A helical protein surface rich in leucine, isoleucine and aromatic side chains, with charged residues along its margins, poses a two-part chemical problem. A binder must cover the nonpolar groups closely enough to exclude water, and it must leave the neighbouring charges either solvated or paired. The surface here belongs to an ArsR family transcriptional regulator from Fervidobacterium, and the binder is a 64-residue miniprotein with two helices. All structures and effects are computational: each verdict comes from scoring a predicted interface, and none from an assay.

Target sequence: MVENLEKYAETLKVIAHPIRLQILMMLKDNEKLCVCEMLPRIGISQPNLSQHLSMMRLSGLVETEKKGNMVFYKLSDNRFLKEFLDLIDKYINAEVK

Starting binder: MSRKEMLEKIAYVLFDYVVPALYEYLFSEIKKRGGLTDEEIEERVNKILEKMKDDFVKIIKRLT

Predicted structure:
Amino acid sequence: MVENLEKYAETLKVIAHPIRLQILMMLKDNEKLCVCEMLPRIGISQPNLSQHLSMMRLSGLVETEKKGNMVFYKLSDNRFLKEFLDLIDKYINAEVK
Amino acid sequence: MSRKEMLEKIAYVLFDYVVPALYEYLFSEIKKRGGLTDEEIEERVNKILEKMKDDFVKIIKRLT
Repeated sequence: MVENLEKYAETLKVIAHPIRLQILMMLKDNEKLCVCEMLPRIGISQPNLSQHLSMMRLSGLVETEKKGNMVFYKLSDNRFLKEFLDLIDKYINAEVK
Repeated sequence: MSRKEMLEKIAYVLFDYVVPALYEYLFSEIKKRGGLTDEEIEERVNKILEKMKDDFVKIIKRLT
């Protein structure tokens, strides 16, 4: 119980960045993406993007998958993350209609 | 750390870290779609965040 609460607080701190939120929502919308596909949409340097991806991977929010010579990122199977991103998507879609 | 203290930590993180980051993200995403002034976007983002607060509490309660 307490261990789960502390984990949720740390996860929220990793999610709590506008760039990381953008990445996570892109991965929700696109199943998986390589850095080359993410970089043009986010408008930050490649080293900055790599730092954000590394932080999210170490925190268990994203995973990597190799296909040939390319590395793809995808959302982890994390229930808290999934519910959090679904909530954002719900309210964005309601406002866009 | 007690359950009460940890729930207070989660609320602190939510209001001090998550809400400001969500504001910036939502503002940017709604602005990309066009058709609204910055003032109109701000009003919509604030309404979204007000509605999301109740749903955040529900998620935390369910998972704790």

The binder's first helix runs from target Leu5 past Leu12, Ala16 and Leu21 to Ile92 and Val96. Its second helix returns along the target's C-terminal helix, from Glu95 past Tyr91 and Leu87 to Phe80. Each variant is built on, and compared with, the best design so far, called the reference. Substitutions always refer to the binder.

R33K/M52R reduces predicted binding. Binder Met52, in the second helix, lies against target Leu87, Ile88 and Tyr91. Arginine keeps only Tyr91, adding a backbone hydrogen bond with it, while Lys33 merely grazes the Val96 that Arg33 rested on. Putting a charge in place of a methionine that covers two aliphatic residues is the likelier cost, although the pair does not separate the two effects.

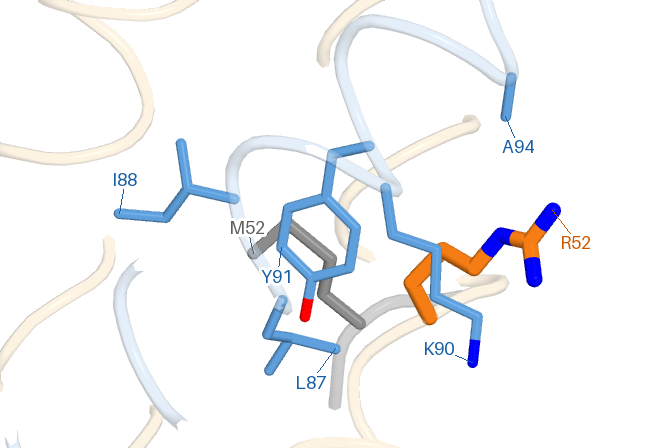
M52R near target Leu87, Ile88 and Tyr91, with the old side chain in gray, the new one in orange and target residues in blue. Only one of the repeated predictions is pictured each time, with dashes for its possible hydrogen bonds; the text goes by what most predictions agree on, which may be fewer bonds.

E29K/D55E leaves predicted binding essentially unchanged. Binder Glu29 only brushes target Gln22, and lysine finds no lasting partner. Asp55 forms a salt bridge with target Lys90 and a hydrogen bond with Tyr91; the longer glutamate loses both but still lies against Leu87 and Tyr91. Binder Arg44 also loses its hydrogen bond to the backbone of target Glu95. These polar links may contribute little net energy because water competes for the same groups.

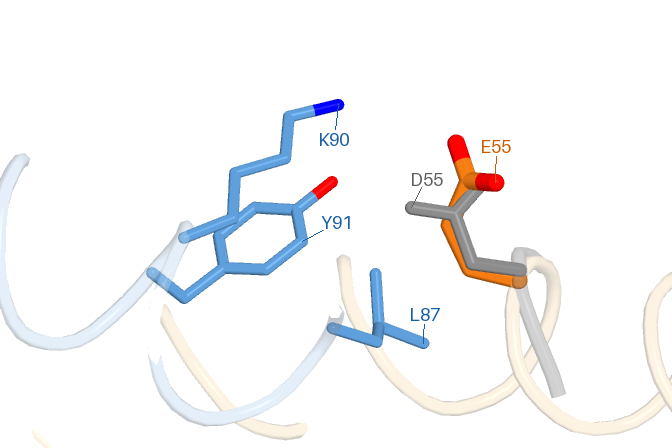
D55E beside target Leu87, Lys90 and Tyr91.

L22H ranks far lower. Binder Leu22, midway along the first helix, sits against target Leu21 and Ile88, whereas histidine contacts Phe84 and Ile88. The side chain still reaches the target, but it brings a flat ring with two polar nitrogens into hydrocarbon surroundings, where they are probably desolvated without compensation.

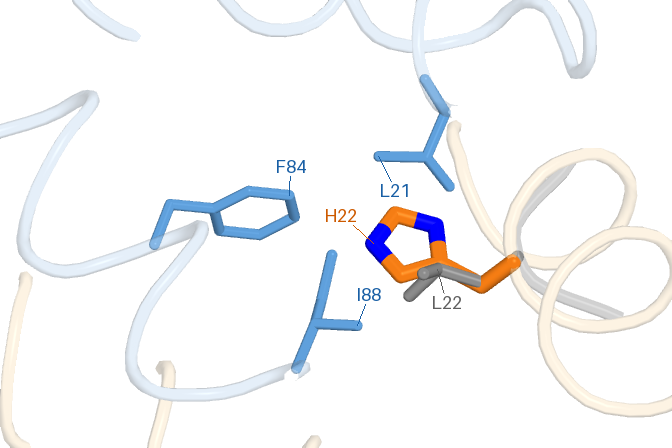
L22H among target Leu21, Phe84 and Ile88.

One helical turn further on, L26I is predicted to be neutral. Both isomers rest on target Ile92, so moving the branch point apparently matters little to this nonpolar contact.

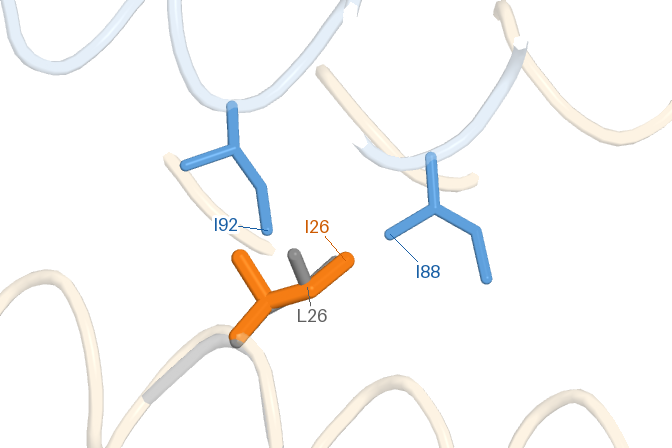
L26I next to target Ile88 and Ile92.

Y25L/E29Y ranks about level with the reference. Binder Tyr25 spans target Leu21, Gln22, Met25 and Ile92, and the smaller leucine retains only the first two. The new Tyr29, however, covers Ile92 and Val96, and binder Arg33 gains a hydrogen bond to the Val96 backbone. One ring may be making up for the loss of the other.

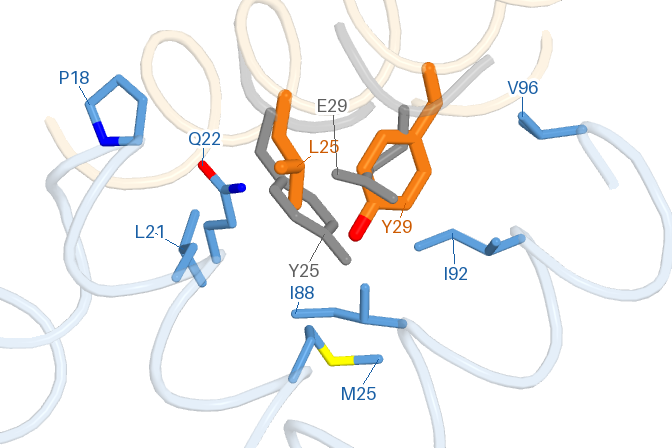
Y25L/E29Y with target Leu21, Gln22, Met25, Ile92 and Val96.

L22M/M52R underperforms by a wide margin in silico. Met22 exchanges target Leu21 for Phe84 while keeping Ile88, and Arg52 again gives up Leu87 and Ile88. Both deleterious pairs so far contain M52R, which strengthens the suspicion against it. The larger drop here suggests that an unbranched, flexible methionine also replaces Leu22 poorly, though neither substitution is tested alone.

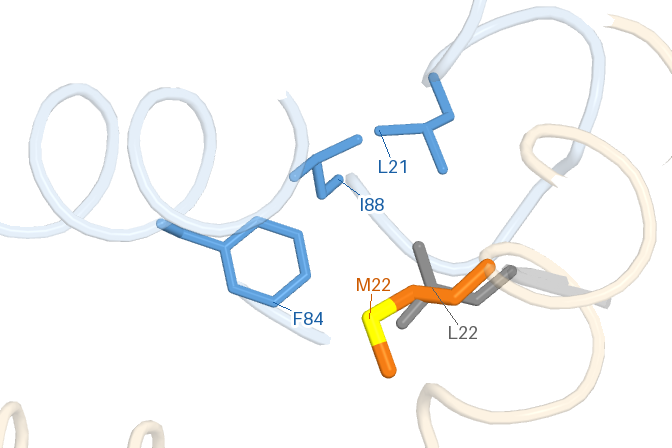
L22M among target Leu21, Phe84 and Ile88.

With I59T, predicted binding is about the same. Binder Ile59, near the end of the second helix, contacts target Glu83 and Leu87, and threonine keeps only Glu83. A site that is half polar already can plausibly accommodate a smaller side chain bearing a hydroxyl.

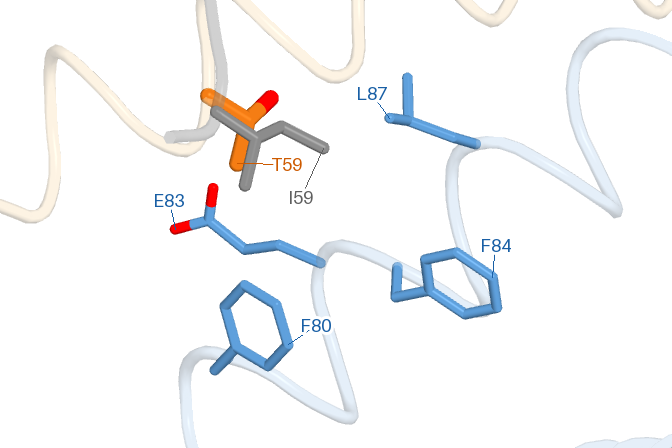
I59T facing target Phe80, Glu83, Phe84 and Leu87.

M6I makes no appreciable difference to the score. Near the binder's N-terminus, Met6 touches target Leu5 and Glu6, while isoleucine touches Val2 and Leu5. One peripheral contact appears to serve as well as another. None of the variants so far has displaced the starting design as the reference.

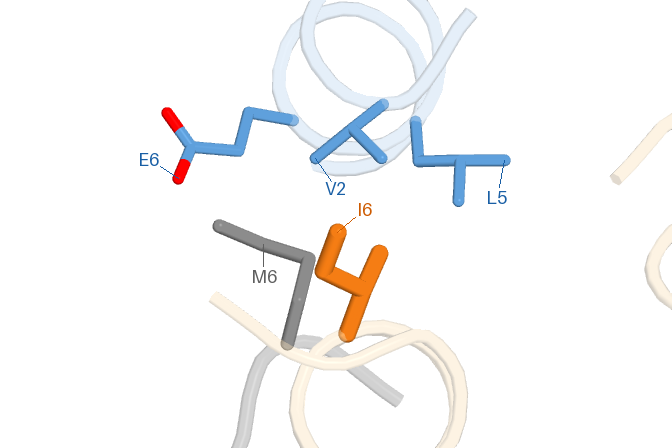
M6I beside target Val2, Leu5 and Glu6.

I10V/K32F greatly improves predicted binding and becomes the reference. Valine touches target Leu5 just as isoleucine did, and Phe32 makes no persistent contact where Lys32 only skimmed target Gln22. The changes lie elsewhere: binder Leu14 gains target Ala9, binder Tyr17 gains Ala16, and binder Arg33 hydrogen-bonds to the Ile92 backbone, while binder Met6 and Val13 lose contacts. The first helix seems to reseat itself, but a similar shift accompanies the deleterious L22M/M52R. The contacts therefore do not explain the gain, and neither substitution can take sole credit.

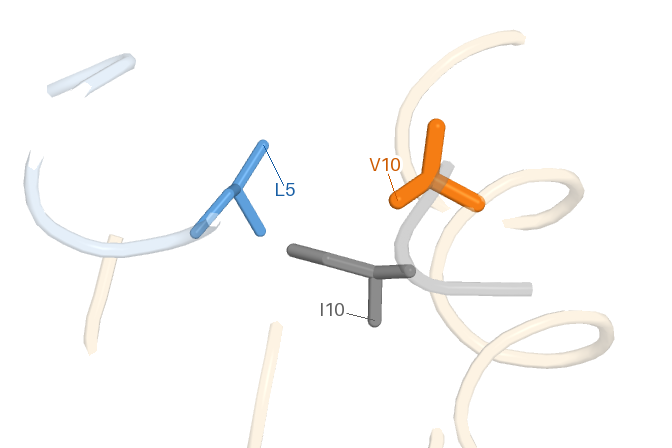
I10V at target Leu5, with the old binder superimposed on the new pose.

On this new background, A21M/I59A is strongly inferior by the score. Binder Ala21 sits against the target loop residues Ala16 and His17, and methionine extends to Ile15, Pro18 and Leu21 as well. Meanwhile binder Val18 loses target Ala16 and binder Glu24 loses Pro18, as though the larger side chain were wedging the helix away. Ala59 gives up target Phe80 and Leu87 and scarcely reaches Glu83. Crowding at one site, a gap at the other, or both could be responsible.

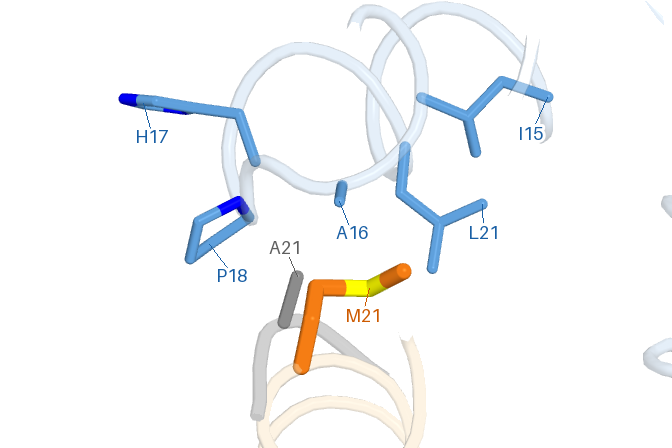
A21M against target Ile15, Ala16, His17, Pro18 and Leu21.

Y17F/I59V is predicted to be deleterious. Binder Tyr17 lies on target Lys13 and Ala16, but phenylalanine only grazes Ala16. Valine at 59 loses target Phe80 and keeps just marginal contact with Glu83 and Leu87. Both sites loosen, so the blame cannot be assigned. The similarly sized threonine was tolerated at 59 in the starting design, which cautions against a simple size argument.

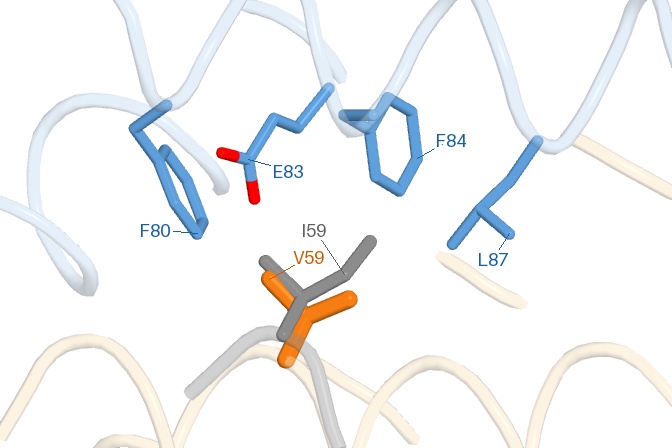
I59V facing target Phe80, Glu83, Phe84 and Leu87.

K51R/I59F neither outperforms nor underperforms the reference in silico. Arg51 keeps the lysine's contact with target Tyr91, adds a backbone hydrogen bond with it, and forms a salt bridge with Glu95. Phe59 adds target Phe84 to the isoleucine's partners. In the first helix, however, binder Leu14, Tyr17 and Leu22 each lose a contact, while Met6 and Val10 gain some. Local additions may thus be offset by adjustments across the interface.

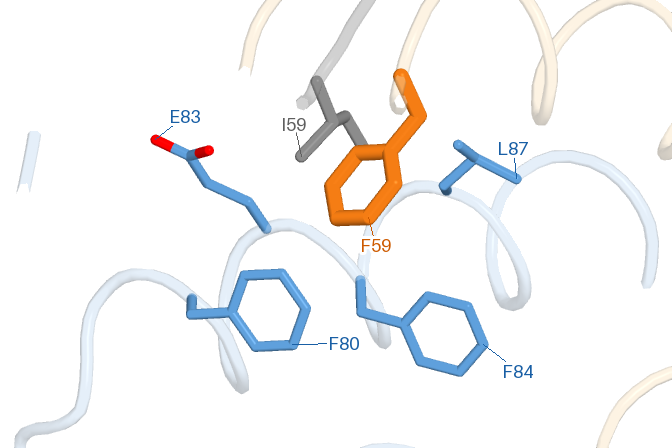
I59F with target Phe80, Glu83, Phe84 and Leu87.

For V10Y/Y17Q, the predicted effect is neutral. Tyr10 touches target Leu5 as valine did, suggesting room for very different sizes at this edge. Gln17 trades the tyrosine's packing for light contact with target Ala9, Leu12, Lys13 and Ala16. An aromatic ring at 17 appears dispensable, at least alongside Tyr10.

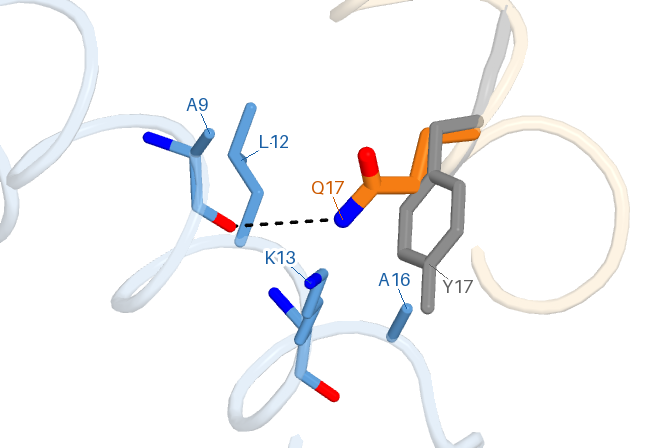
Y17Q near target Ala9, Leu12, Lys13 and Ala16.

L22N sharply reduces predicted binding. In this reference, binder Leu22 packs against target Leu21, Phe84 and Ile88, and asparagine makes only glancing contact with all three. Binder Tyr25 also slips off target Ile92. Asparagine branches at the same carbon as leucine, but it is smaller and ends in an amide, so it probably both underfills the pocket and buries unpaired polar groups.

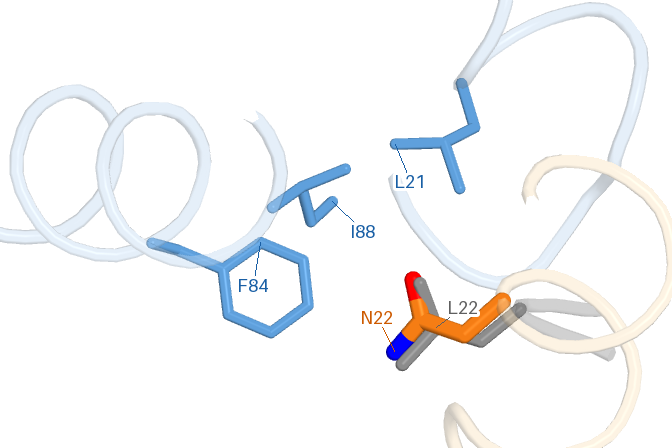
L22N among target Leu21, Phe84 and Ile88.

R44S ranks lower. Binder Arg44, early in the second helix, lies against target Glu95, which serine can hardly reach. The substitution also removes a positive charge near that carboxylate, and binder Leu14, Tyr17 and Val18 lose contacts at the distant target Ala9 and Ala16. Since the Arg44 backbone hydrogen bond was lost without penalty in E29K/D55E, reach and charge seem more relevant than that particular bond.

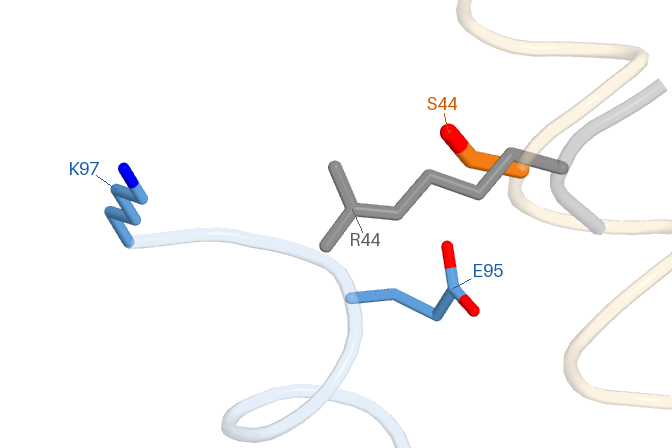
R44S near target Glu95 and Lys97.

Y17I is superior by the score and is carried forward as the reference. Where tyrosine lay on target Lys13 and Ala16, isoleucine packs against Ala9, Leu12 and Lys13. Binder Val18 gains target Ile15, and binder Ile30 and Ile48 gain Glu95, although Ile59 and Ile60 lose Phe80. A compact aliphatic group probably fits between these turns of the target helix more snugly than either ring or the polar glutamine. Because the substitution is made alone, the gain can be attributed to it.

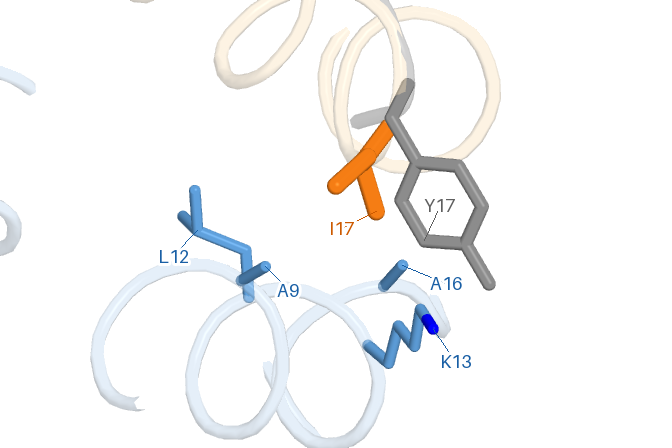
Y17I against target Ala9, Leu12, Lys13 and Ala16.

R33M leaves the ranking unchanged. At the end of the binder's first helix, arginine rests on target Val96, and methionine covers both Glu95 and Val96. The positive charge seems unnecessary here, which is consistent with M52R being the main liability in R33K/M52R.

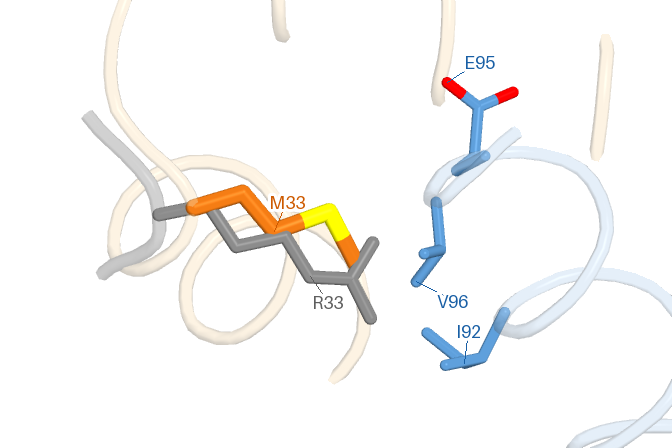
R33M beside target Ile92, Glu95 and Val96.

L22F is predicted to be strongly deleterious. Binder Leu22 now contacts target Phe84 and Ile88; phenylalanine keeps both and adds Leu21, while binder Val18 loses target Ile15. Polarity cannot be the problem this time. The rigid ring is probably too large or too flat for the pocket, and touching more residues does not mean fitting them better.

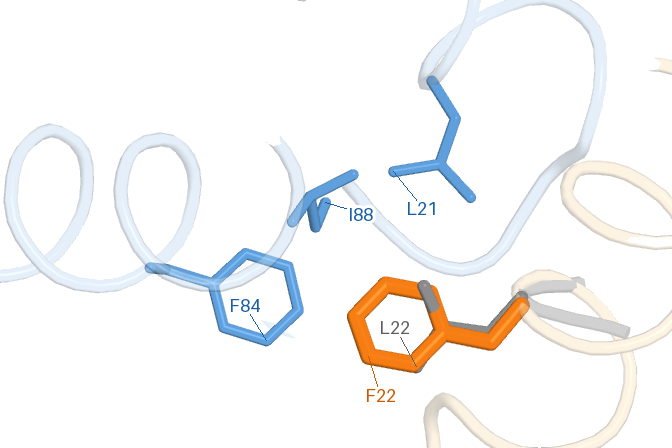
L22F among target Leu21, Phe84 and Ile88.

With L22I, predicted binding holds steady. Isoleucine keeps target Phe84 and loses Ile88, yet it preserves leucine's volume and branched hydrocarbon character. Set beside histidine, asparagine, phenylalanine and, less cleanly, methionine, it suggests that this pocket selects for size, shape and nonpolarity together.

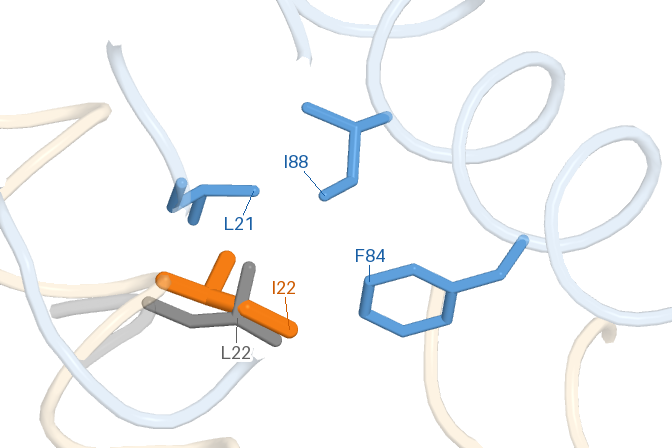
L22I among target Leu21, Phe84 and Ile88.

The best design overall is I10V/Y17I/K32F, which ranks far above the starting binder and has a confidently predicted interface.

Final binder: MSRKEMLEKVAYVLFDIVVPALYEYLFSEIKFRGGLTDEEIEERVNKILEKMKDDFVKIIKRLT

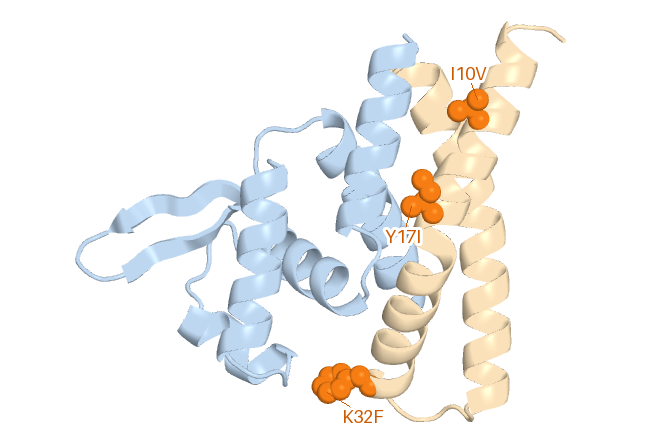
The whole final complex, with the target in pale blue, the binder in pale orange and the side chains that differ from the start as orange spheres.

For this target, the predictions favor a continuous, closely fitted nonpolar face. The clearest requirement is leucine or isoleucine at binder position 22, facing the pocket of target Leu21, Phe84 and Ile88. Isoleucine is preferred at binder 17, against target Ala9, Leu12 and Lys13. Val10 and Phe32 are worth retaining as a pair, although their predicted benefit is unexplained. Evidence from paired substitutions also supports keeping binder Met52 over target Leu87, Ile88 and Tyr91, and a small residue at binder 21 against the target's Ala16 and His17.

At the margins, the predictions favor a long, positive side chain at binder 44 near target Glu95. They allow more freedom at binder 6, 26 and 33, and tolerate the D55E pairing despite its lost salt bridge. Position 59 accepts threonine or phenylalanine in the contexts tried, but both pairs that shorten it to alanine or valine rank lower. The main things to avoid are polar or aromatic groups at 22, a short side chain at 44 and, with less certainty, charge at 52 or bulk at 21.